# Mutating an antibody Fv against an AlpA family regulator

The target was an AlpA family transcriptional regulator from Burkholderiales.

Target sequence: MDAQTQAPALHLAHTAKPVTPRDRLIRLPQVVAVVNFQKSTIYGWIKEGKFPRPIQIGRMSAWPESAVHQWVQDRIQEAQQ

Starting Fv, with VH and VL each numbered sequentially: VH: QVQLVQSGAEVKKPGSSVKVSCKASGGTFSNYRWSWVRQAPGQGLEWMGWIIPILDMINYAQKFQGRVIITADESSNTAYMELNSLKSEDTAVYYCAKRDVPIGQPGPPSLYEDREIWGQGTMVTVSS VL: DIVLTQTPLSLPVSLGDQASISCRSSQSLLDDMGDSLLHWYLQKPGQSPKLLIYKASNRASGVPDRFSGSGSGTDFTLKISRVEAEDLGVYFCSQYVDPSSWTFGAGTKLELK

This is the structural model for those sequences.
């Protein structure tokens, strides 16, 4: 049974979190749900520097949730101008 | 340009421990993935683990789980790797490497590229 | 563990030659976005490794365009169009599809005839 493996790639330290650790990592399906665009569009934007770059952890790409939401707010702000 | 400077060579007896330091000359300490890799004489490269301080994430290679402790000190911009219960087969050059983690910092492609910087290596010799 | 097999292990060349190094993986190296997590490093004599190519085909910053990487999934190639003296050393491929089992190929020594 793989439960005995350090299957979480994570070892949480008991040290203090970053100054204000309110963020979390979200994966591509959650990013798609937030921005409501397909994976291929998001990947194209990353290549063009128009979307936050993911953190690569093995096969998994992950984003700070706050960065994704900020990107959305920036687009809303641009449309109102 | 960011540079990584590691602590000096060490000679250790079997059963003891070693703690290698890796100090960065710049950049934001917490925004890096710090990795540790070793290379035994005449052999290939072997990952030991990594830490991403801003995310409080640590990952150890299974071979070293229980013997290796990777830590980071924000005030000195330094990462550490401690290897316990040393054996002769732990004789190797130990490298640190870092890669920027651009959390919450999108940018045009010309301003951001994956970069990876390696320290000079620390020779650890384990002998009686 | 994922095994990376490099060929050749030794590659004697003359300056100006083309050079080609192969890396074959025992398992697919594709990630959830369709990139191959295969990287190439150069370790010059007496130096630490340096990243040359990331995700199979992307040159790292400062790497000359005479270096190119290709391949996807399990079969990968690093090419040097015209070898220069500064290119000599040992080339490693590497993968990290499993973050707790990152592995390297055995290396290919690029050396003068």
């Amino acid at each position: 049974m793989d439960a005995q493996t350090q299957a979480p790639a994570l070892h949480l330290a008991h040290t203090a979190k970053p100054v204000t650790p309110r963020d979390r990592l979200i994966r591509l399906p959650q990013v798609v749900a937030v921005v409501n665009f397909q994976k291929s569009t998001i990947y194209g934007w990353i290549k063009e520097g128009k979307f936050p770059r993911p953190i690569q952890i093995g096969r998994m790409s992950a984003w700070p949730e706050s960065a994704v939401h900020q990107w959305v707010q920036d687009r809303i702000q641009e449309a109102q101008q | 340009q960011v540079q990584l400077v590691q602590s000096g060579a060490e000679v250790k007896k079997p059963g003891s421990s070693v703690k290698v330091s890796c100090k960065a000359s710049g950049g934001t300490f917490s925004n890096y993935r710090w990795s540790w890799v070793r290379q035994a004489p005449g052999q290939g490269l072997e990952w030991m683990g990594w830490i991403i301080p801003i995310l409080d994430m640590i990952n150890y290679a299974q071979k070293f789980q229980g013997r290796v402790i990777i830590t980071a000190d924000e005030s000195s911009n330094t990462a550490y790797m401690e290897l316990n219960s040393l054996k002769s087969e732990d004789t190797a050059v130990y490298y640190c490497a870092k890669r920027d983690v651009p959390i919450g910092q999108p940018g045009p492609p010309s301003l951001y590229e994956d970069r990876e910087i390696w320290g000079q290596g620390t020779m650890v010799t384990v002998s009686s | 563990d994922i095994v990376l097999t490099q060929t050749p292990l030794s590659l004697p060349v003359s300056l100006g030659d083309q050079a080609s190094i192969s890396c074959r993986s025992s398992q697919s190296l594709l990630d959830d976005m369709g990139d191959s997590l295969l990287h190439w490093y150069l370790q010059k004599p007496g130096q630490s490794p340096k990243l040359l190519i990331y995700k199979a085909s992307n040159r790292a910053s400062g790497v000359p365009d005479r270096f190119s990487g290709s391949g996807s999934g399990t079969d990968f190639t690093l090419k040097i169009s015209r070898v220069e003296a500064e290119d000599l050393g040992v080339y490693f491929c590497s993968q990290y599809v499993d973050p707790s089992s990152w592995t390297f190929g055995a290396g290919t020594k690029l050396e003068l005839k």

Every structure and binding outcome described here came from computation, not from experiment.

## 1. VH D56R and VL D35S

VH D56R with VL D35S left predicted binding about the same, so the starting design remained the baseline. VH Arg56, in CDR-H2, gained packing against target Ala16, while VL Ser35, in CDR-L1, lost the aspartate's hydrogen bond to target Tyr43. The pose shifted, and gains and losses may have cancelled.

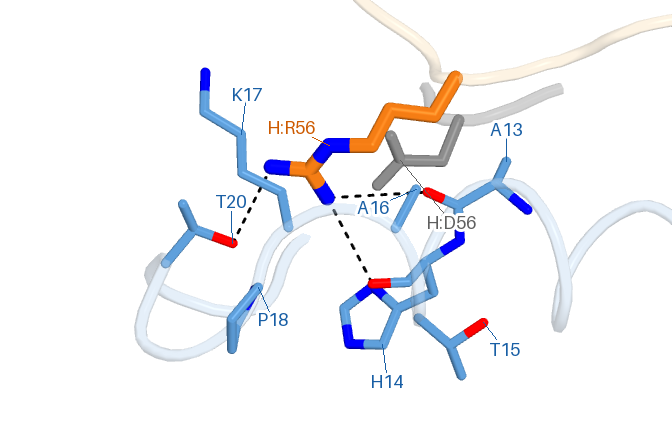
VH D56R near target Ala16 and Pro18, with the old side chain gray, the new one orange and target residues blue. Dashes in these pictures mark polar contacts in a single prediction; the text follows the consensus of the predictions, so the two can differ.

## 2. VH G104Y and VL L29F/D32F

VH G104Y with VL L29F/D32F was a poorer predicted binder and was dropped. No reliable pose emerged. VL Asp32 had hydrogen-bonded to target Arg59 and Ser61, and phenylalanine has no polar side-chain atoms, but any of the three new rings could have been responsible.

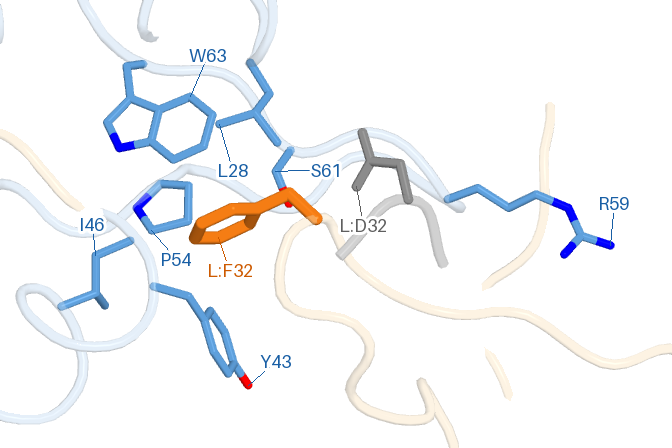
VL D32F laid onto the baseline pose, near target Tyr43, Arg59 and Ser61.

## 3. VH I58E and VL D35Y

Predicted binding was essentially unchanged by VH I58E with VL D35Y, and neither was kept. VH position 58 made no lasting contact in either form. VL Tyr35 only grazed target Lys47, again suggesting that the aspartate's bond to target Tyr43 was dispensable.

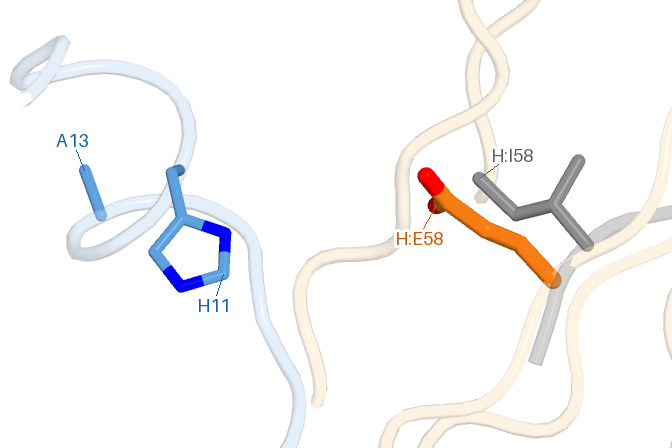
VH I58E with target His11 and Ala13.

## 4. VL M33F

VL M33F was predicted to strengthen binding and became the baseline. In CDR-L1, the methionine had rested against target Tyr43 and Ser61. Phenylalanine reached target Leu28, Lys39, Tyr43, Ile46 and Trp63. Its rigid ring probably filled this largely hydrophobic patch better, outweighing the contacts that neighbouring VL Asp32 lost.

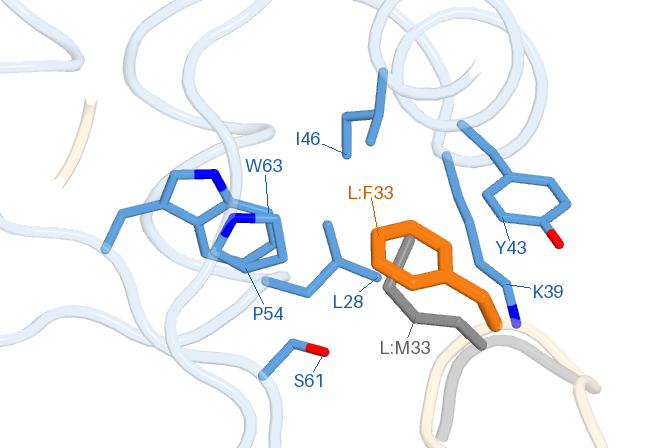
VL M33F among target Leu28, Lys39, Tyr43, Ile46 and Trp63.

## 5. VH L111K and VL D31N

VH L111K with VL D31N was predicted to weaken binding and was set aside. VH Lys111 lost the leucine's faint contact with target Arg53, while VL Asn31 lay against target Arg59 as the aspartate had. Removing a negative charge beside that arginine may have mattered, though the contacts explained little.

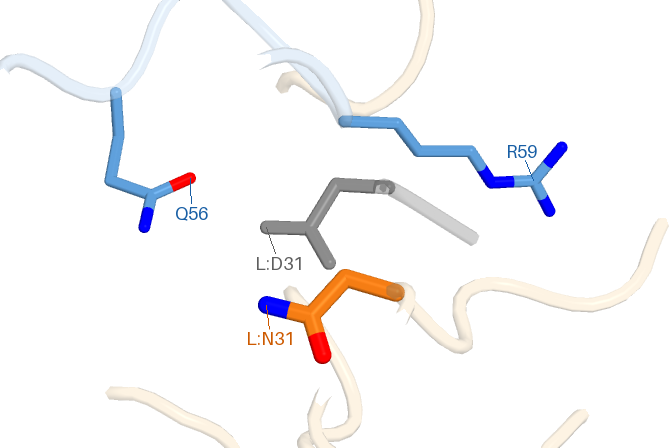
VL D31N beside target Gln56 and Arg59.

## 6. VH P106I and VL S28N

Combining VH P106I with VL S28N gave a better predicted binder, and both were carried forward. In CDR-H3, VH Ile106 extended the proline's packing on target Phe51 to Lys50 and Pro52. VL Asn28 replaced a marginal contact with a backbone hydrogen bond to target Arg59, and VL Leu30 gained one too. Either mutation could have supplied the benefit.

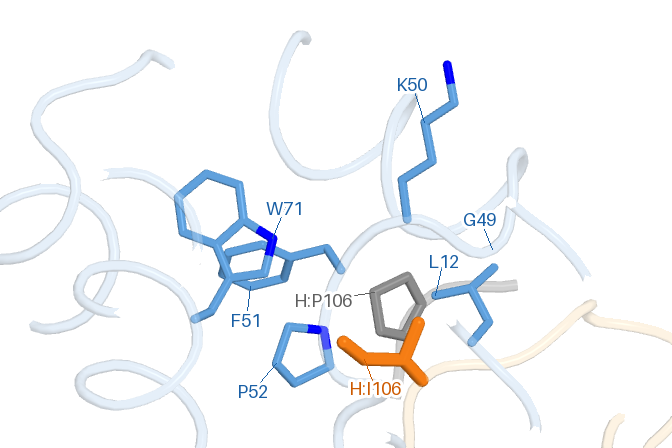
VH P106I beside target Lys50, Phe51 and Pro52.

## 7. VH V101L/I106F/Y112H

The VH V101L/I106F/Y112H mutant was a poorer predicted binder, so the baseline stood. VH Leu101 and Phe106 kept their predecessors' partners, but VH His112 lost the tyrosine's packing on target Arg53. The pose also moved, breaking the backbone bond between VL Asp32 and target Arg59. No single mutation could be blamed.

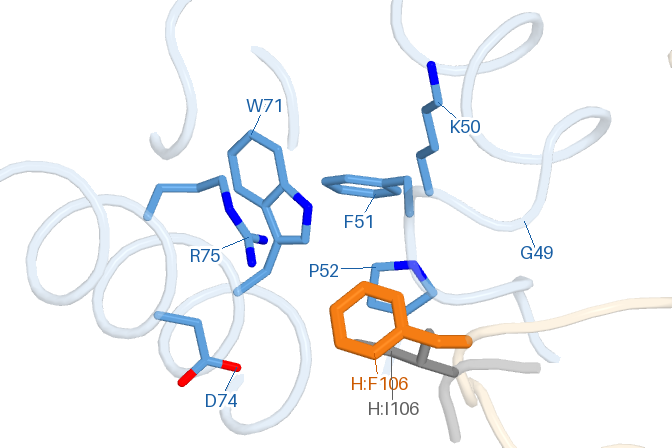
VH I106F near target Lys50, Phe51, Pro52 and Trp71.

## 8. VH Y112F

VH Y112F alone made no clear difference to predicted binding and was not adopted. Both rings packed against target Arg53, suggesting that the tyrosine hydroxyl contributed little.

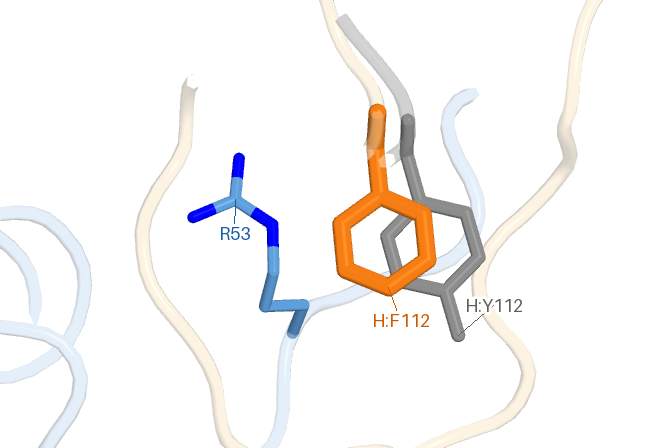
VH Y112F beside target Arg53.

## 9. VH Y112F and VL D32E

VH Y112F with VL D32E was predicted to strengthen binding, and the pair entered the baseline. Since VH Y112F alone had been neutral, VL D32E was the likely cause. By now VL Asp32 formed a salt bridge with target Arg27 and hydrogen bonds with target Lys39, Arg59 and Ser61. Glutamate kept them all and added packing on target Met60, plausibly through its extra methylene.

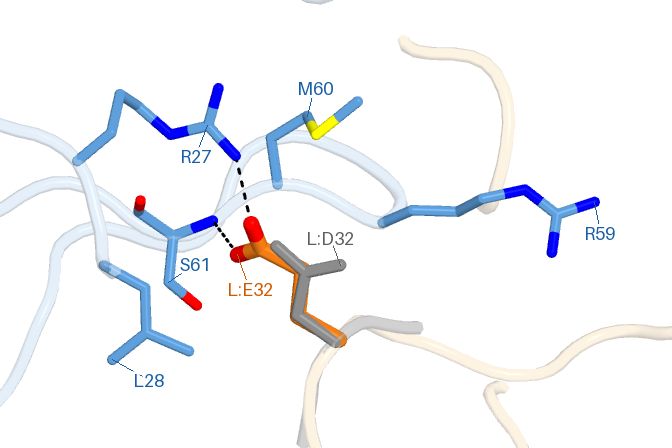
VL D32E among target Arg27, Arg59, Met60 and Ser61.

## 10. VH I54R and VL P99V

VH I54R with VL P99V was a comparable predicted binder and was not retained. VH position 54 had no stable contact before or after. In CDR-L3, VL Val99 kept the proline's packing on target Ile57 and lost that on Gly58, at no evident cost.

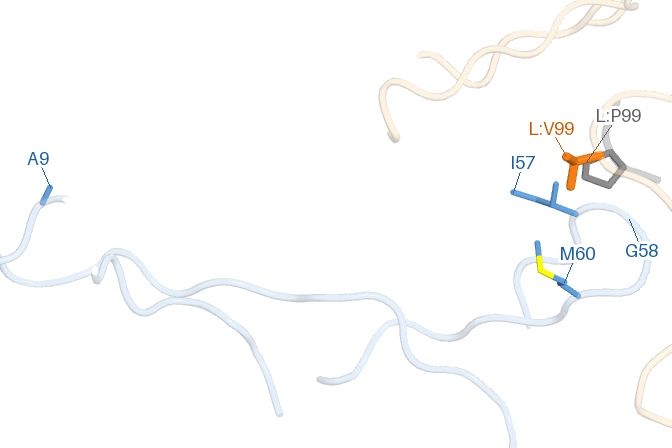
VL P99V near target Ile57 and Gly58.

## 11. VH P109D and VL F33Y

Together, VH P109D and VL F33Y were predicted to weaken binding and were discarded. VH Asp109 traded packing on target Lys47 for a salt bridge with target Arg53. VL Tyr33 hydrogen-bonded to target Ser61 but lost target Leu28, Lys39, Ile46 and Trp63. Its hydroxyl may have drawn the ring out of the hydrophobic patch.

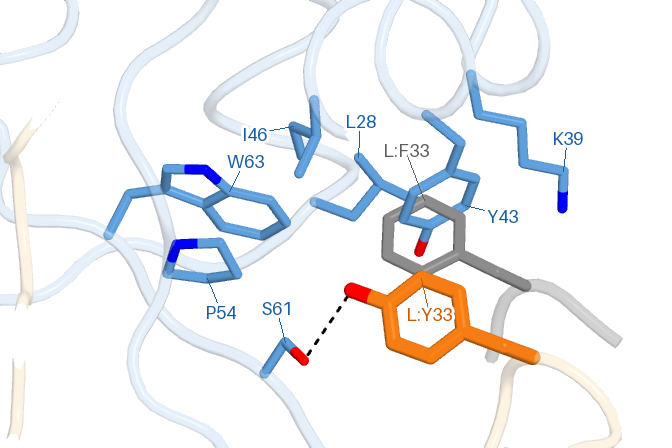
VL F33Y among target Leu28, Tyr43, Ser61 and Trp63.

## 12. VH G107Y and VL F33H

VH G107Y with VL F33H was a far poorer predicted binder, leaving the baseline in place. VH Tyr107, like the glycine, only brushed the target. VL His33 hydrogen-bonded to target Tyr43 and Ser61 but gave up most of the phenylalanine's packing, and the pose shifted. A more polar ring again seemed ill suited, although replacing the glycine could also have distorted CDR-H3.

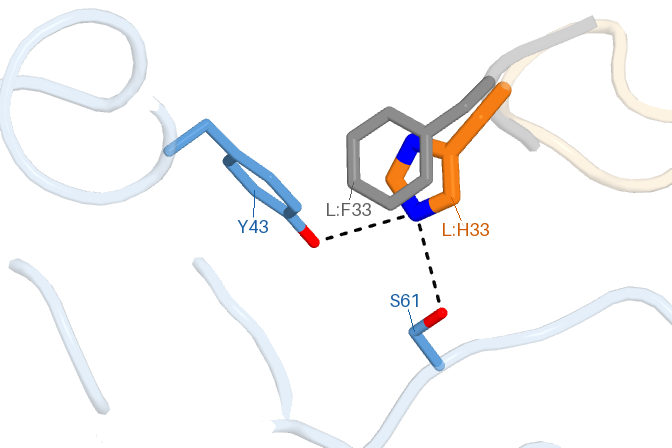
VL F33H near target Tyr43 and Ser61, with the old binder laid onto the new pose.

## 13. VH L55Y/P109R and VL D31H

VH L55Y/P109R with VL D31H was predicted to weaken binding and went no further. VL His31 lost the hydrogen bond to target Gln56 but formed others along target Arg59, Met60 and Ser61. Meanwhile, VH positions 55 and 101 left target Ile55, VH Arg109 left target Lys47, and VH Glu113 lost its salt bridge with target Arg53. Those losses may have outweighed the new bonds.

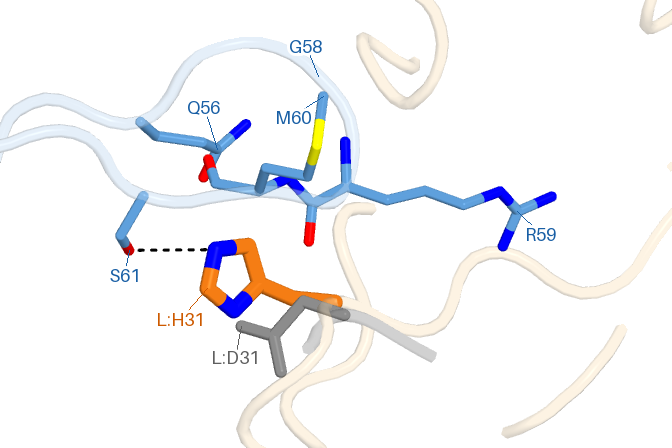
VL D31H beside target Gln56, Arg59, Met60 and Ser61.

## 14. VH G104S and VL L30I

Pairing VH G104S with VL L30I produced a poorer predicted binder, which was dropped. VH position 104 touched the target only lightly in either form, while VL Ile30 lost the leucine's backbone bond to target Arg59. Removing a glycine or adding a branch near the backbone could each have altered a loop's shape.

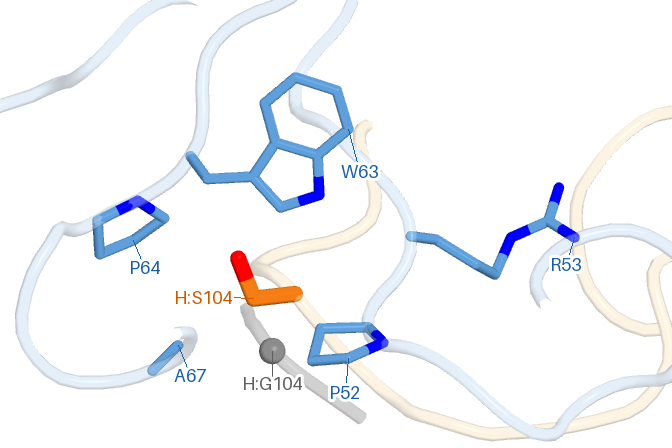
VH G104S near target Pro64 and Ala67.

## 15. VH P108N and VL L30Y/E32Y

VH P108N with VL L30Y/E32Y was predicted to weaken binding greatly and was rejected. VH position 108 stayed peripheral, and VL Tyr30 kept the backbone bond to target Arg59. VL Tyr32 packed against target Lys39 and Tyr43 but lost the glutamate's entire polar network, probably the main cost. In the shifted pose, VL Phe33 also parted from target Leu28 and Lys39.

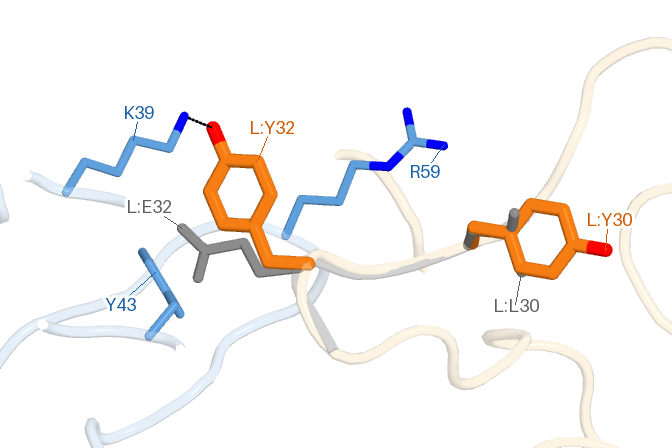
VL L30Y/E32Y near target Lys39, Tyr43 and Arg59, with the old binder laid onto the new pose.

## 16. VH R33F and VL Y96L

VH R33F with VL Y96L made a poorer predicted binder, and neither was kept. In CDR-H1, VH Phe33 exchanged a glancing contact with target Gln56 for packing on target Ile57. In CDR-L3, VL Leu96 only skimmed target Gly58, where the tyrosine had packed. A flat ring may suit that glycine's exposed backbone better, though the mutations were not separated.

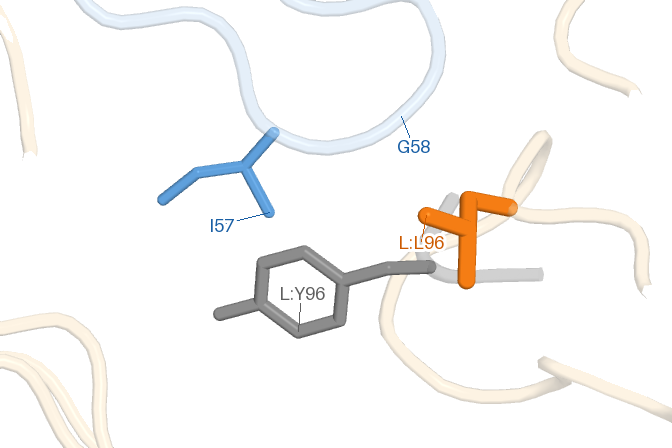
VL Y96L beside target Ile57 and Gly58.

## 17. VH G107S and VL D31S/L37R

The mutant carrying VH G107S and VL D31S/L37R was a much poorer predicted binder and was discarded. VH position 107 still made only slight contact. VL Arg37 engaged target Gln56 and Gly58 more closely than leucine had, but VL Ser31 lost the bond to target Gln56, and VH Glu113 its salt bridge with target Arg53. Removing an acid and adding a base near target Arg59 may have been electrostatically unfavorable.

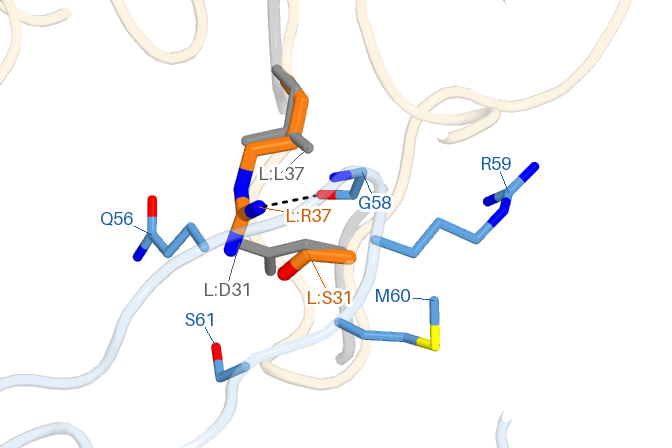
VL D31S/L37R near target Gln56, Gly58 and Arg59.

## 18. VH I103L/S110E and VL D35I

VH I103L/S110E with VL D35I was predicted to strengthen binding, and all three joined the baseline. VH Leu103 packed on target Ile55, whereas isoleucine had merely grazed target Pro64. VH position 110 still made no steady contact. VL Ile35 lay against target Tyr43 without the aspartate's hydrogen bond, and VL Phe33 additionally reached target Ile42. The new hydrophobic contacts may have outweighed lost hydrogen bonds, including those to target Gln56.

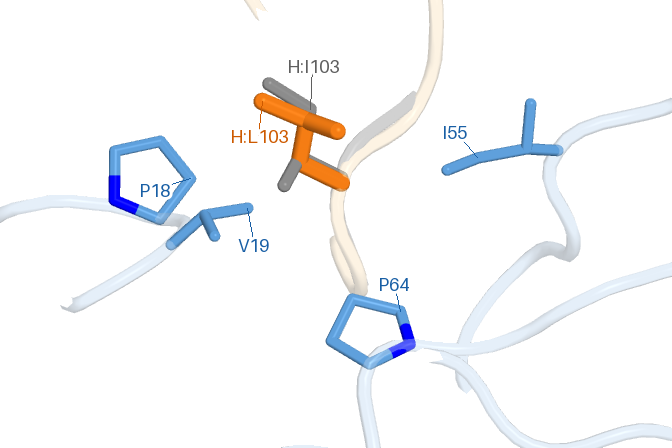
VH I103L near target Ile55 and Pro64.

## The resulting design

Mutant 18 was the best overall and a far better predicted binder than the starting Fv, with a confidently modelled interface. It carried VH I103L/P106I/S110E/Y112F and VL S28N/D32E/M33F/D35I.

Final sequence: VH: QVQLVQSGAEVKKPGSSVKVSCKASGGTFSNYRWSWVRQAPGQGLEWMGWIIPILDMINYAQKFQGRVIITADESSNTAYMELNSLKSEDTAVYYCAKRDVPLGQIGPPELFEDREIWGQGTMVTVSS VL: DIVLTQTPLSLPVSLGDQASISCRSSQNLLDEFGISLLHWYLQKPGQSPKLLIYKASNRASGVPDRFSGSGSGTDFTLKISRVEAEDLGVYFCSQYVDPSSWTFGAGTKLELK

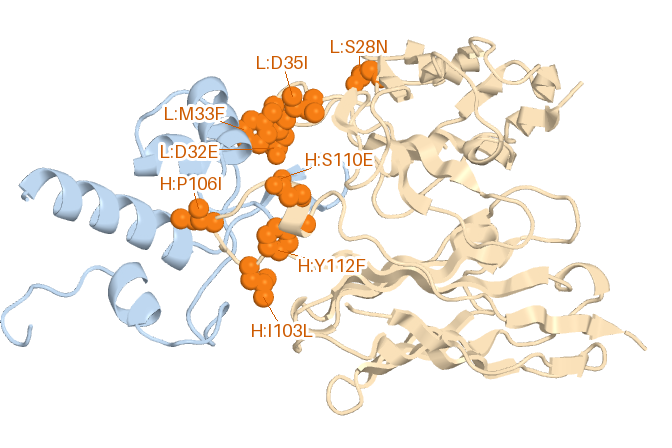
The final complex, with the target pale blue, the binder pale orange and side chains that differ from the start as orange spheres.

## What the predictions favored

The clearest preferences lay in CDR-L1: phenylalanine at VL 33 for the hydrophobic patch around target Leu28, Tyr43, Ile46 and Trp63, and glutamate at VL 32 to engage target Arg27, Met60 and Ser61. Evidence from combined mutations also favored aspartate at VL 31, backbone bonds from VL 28 and 30 to target Arg59, and tyrosine at VL 96 over target Gly58. VL 35 did not need an acid.

In VH, the favored designs placed aliphatic side chains at 55, 101 and 103 against target Ile55, and isoleucine at 106 against target Phe51. Target Arg53 was held by phenylalanine or tyrosine at VH 112 and glutamate at VH 113.

The predictions argued against polar rings at VL 33, aromatics at VL 32, added positive charge near target Arg59, and replacing VH Gly104, Gly107 or Pro109. Each of these cautions came from mutants with several mutations, so each remained an inference.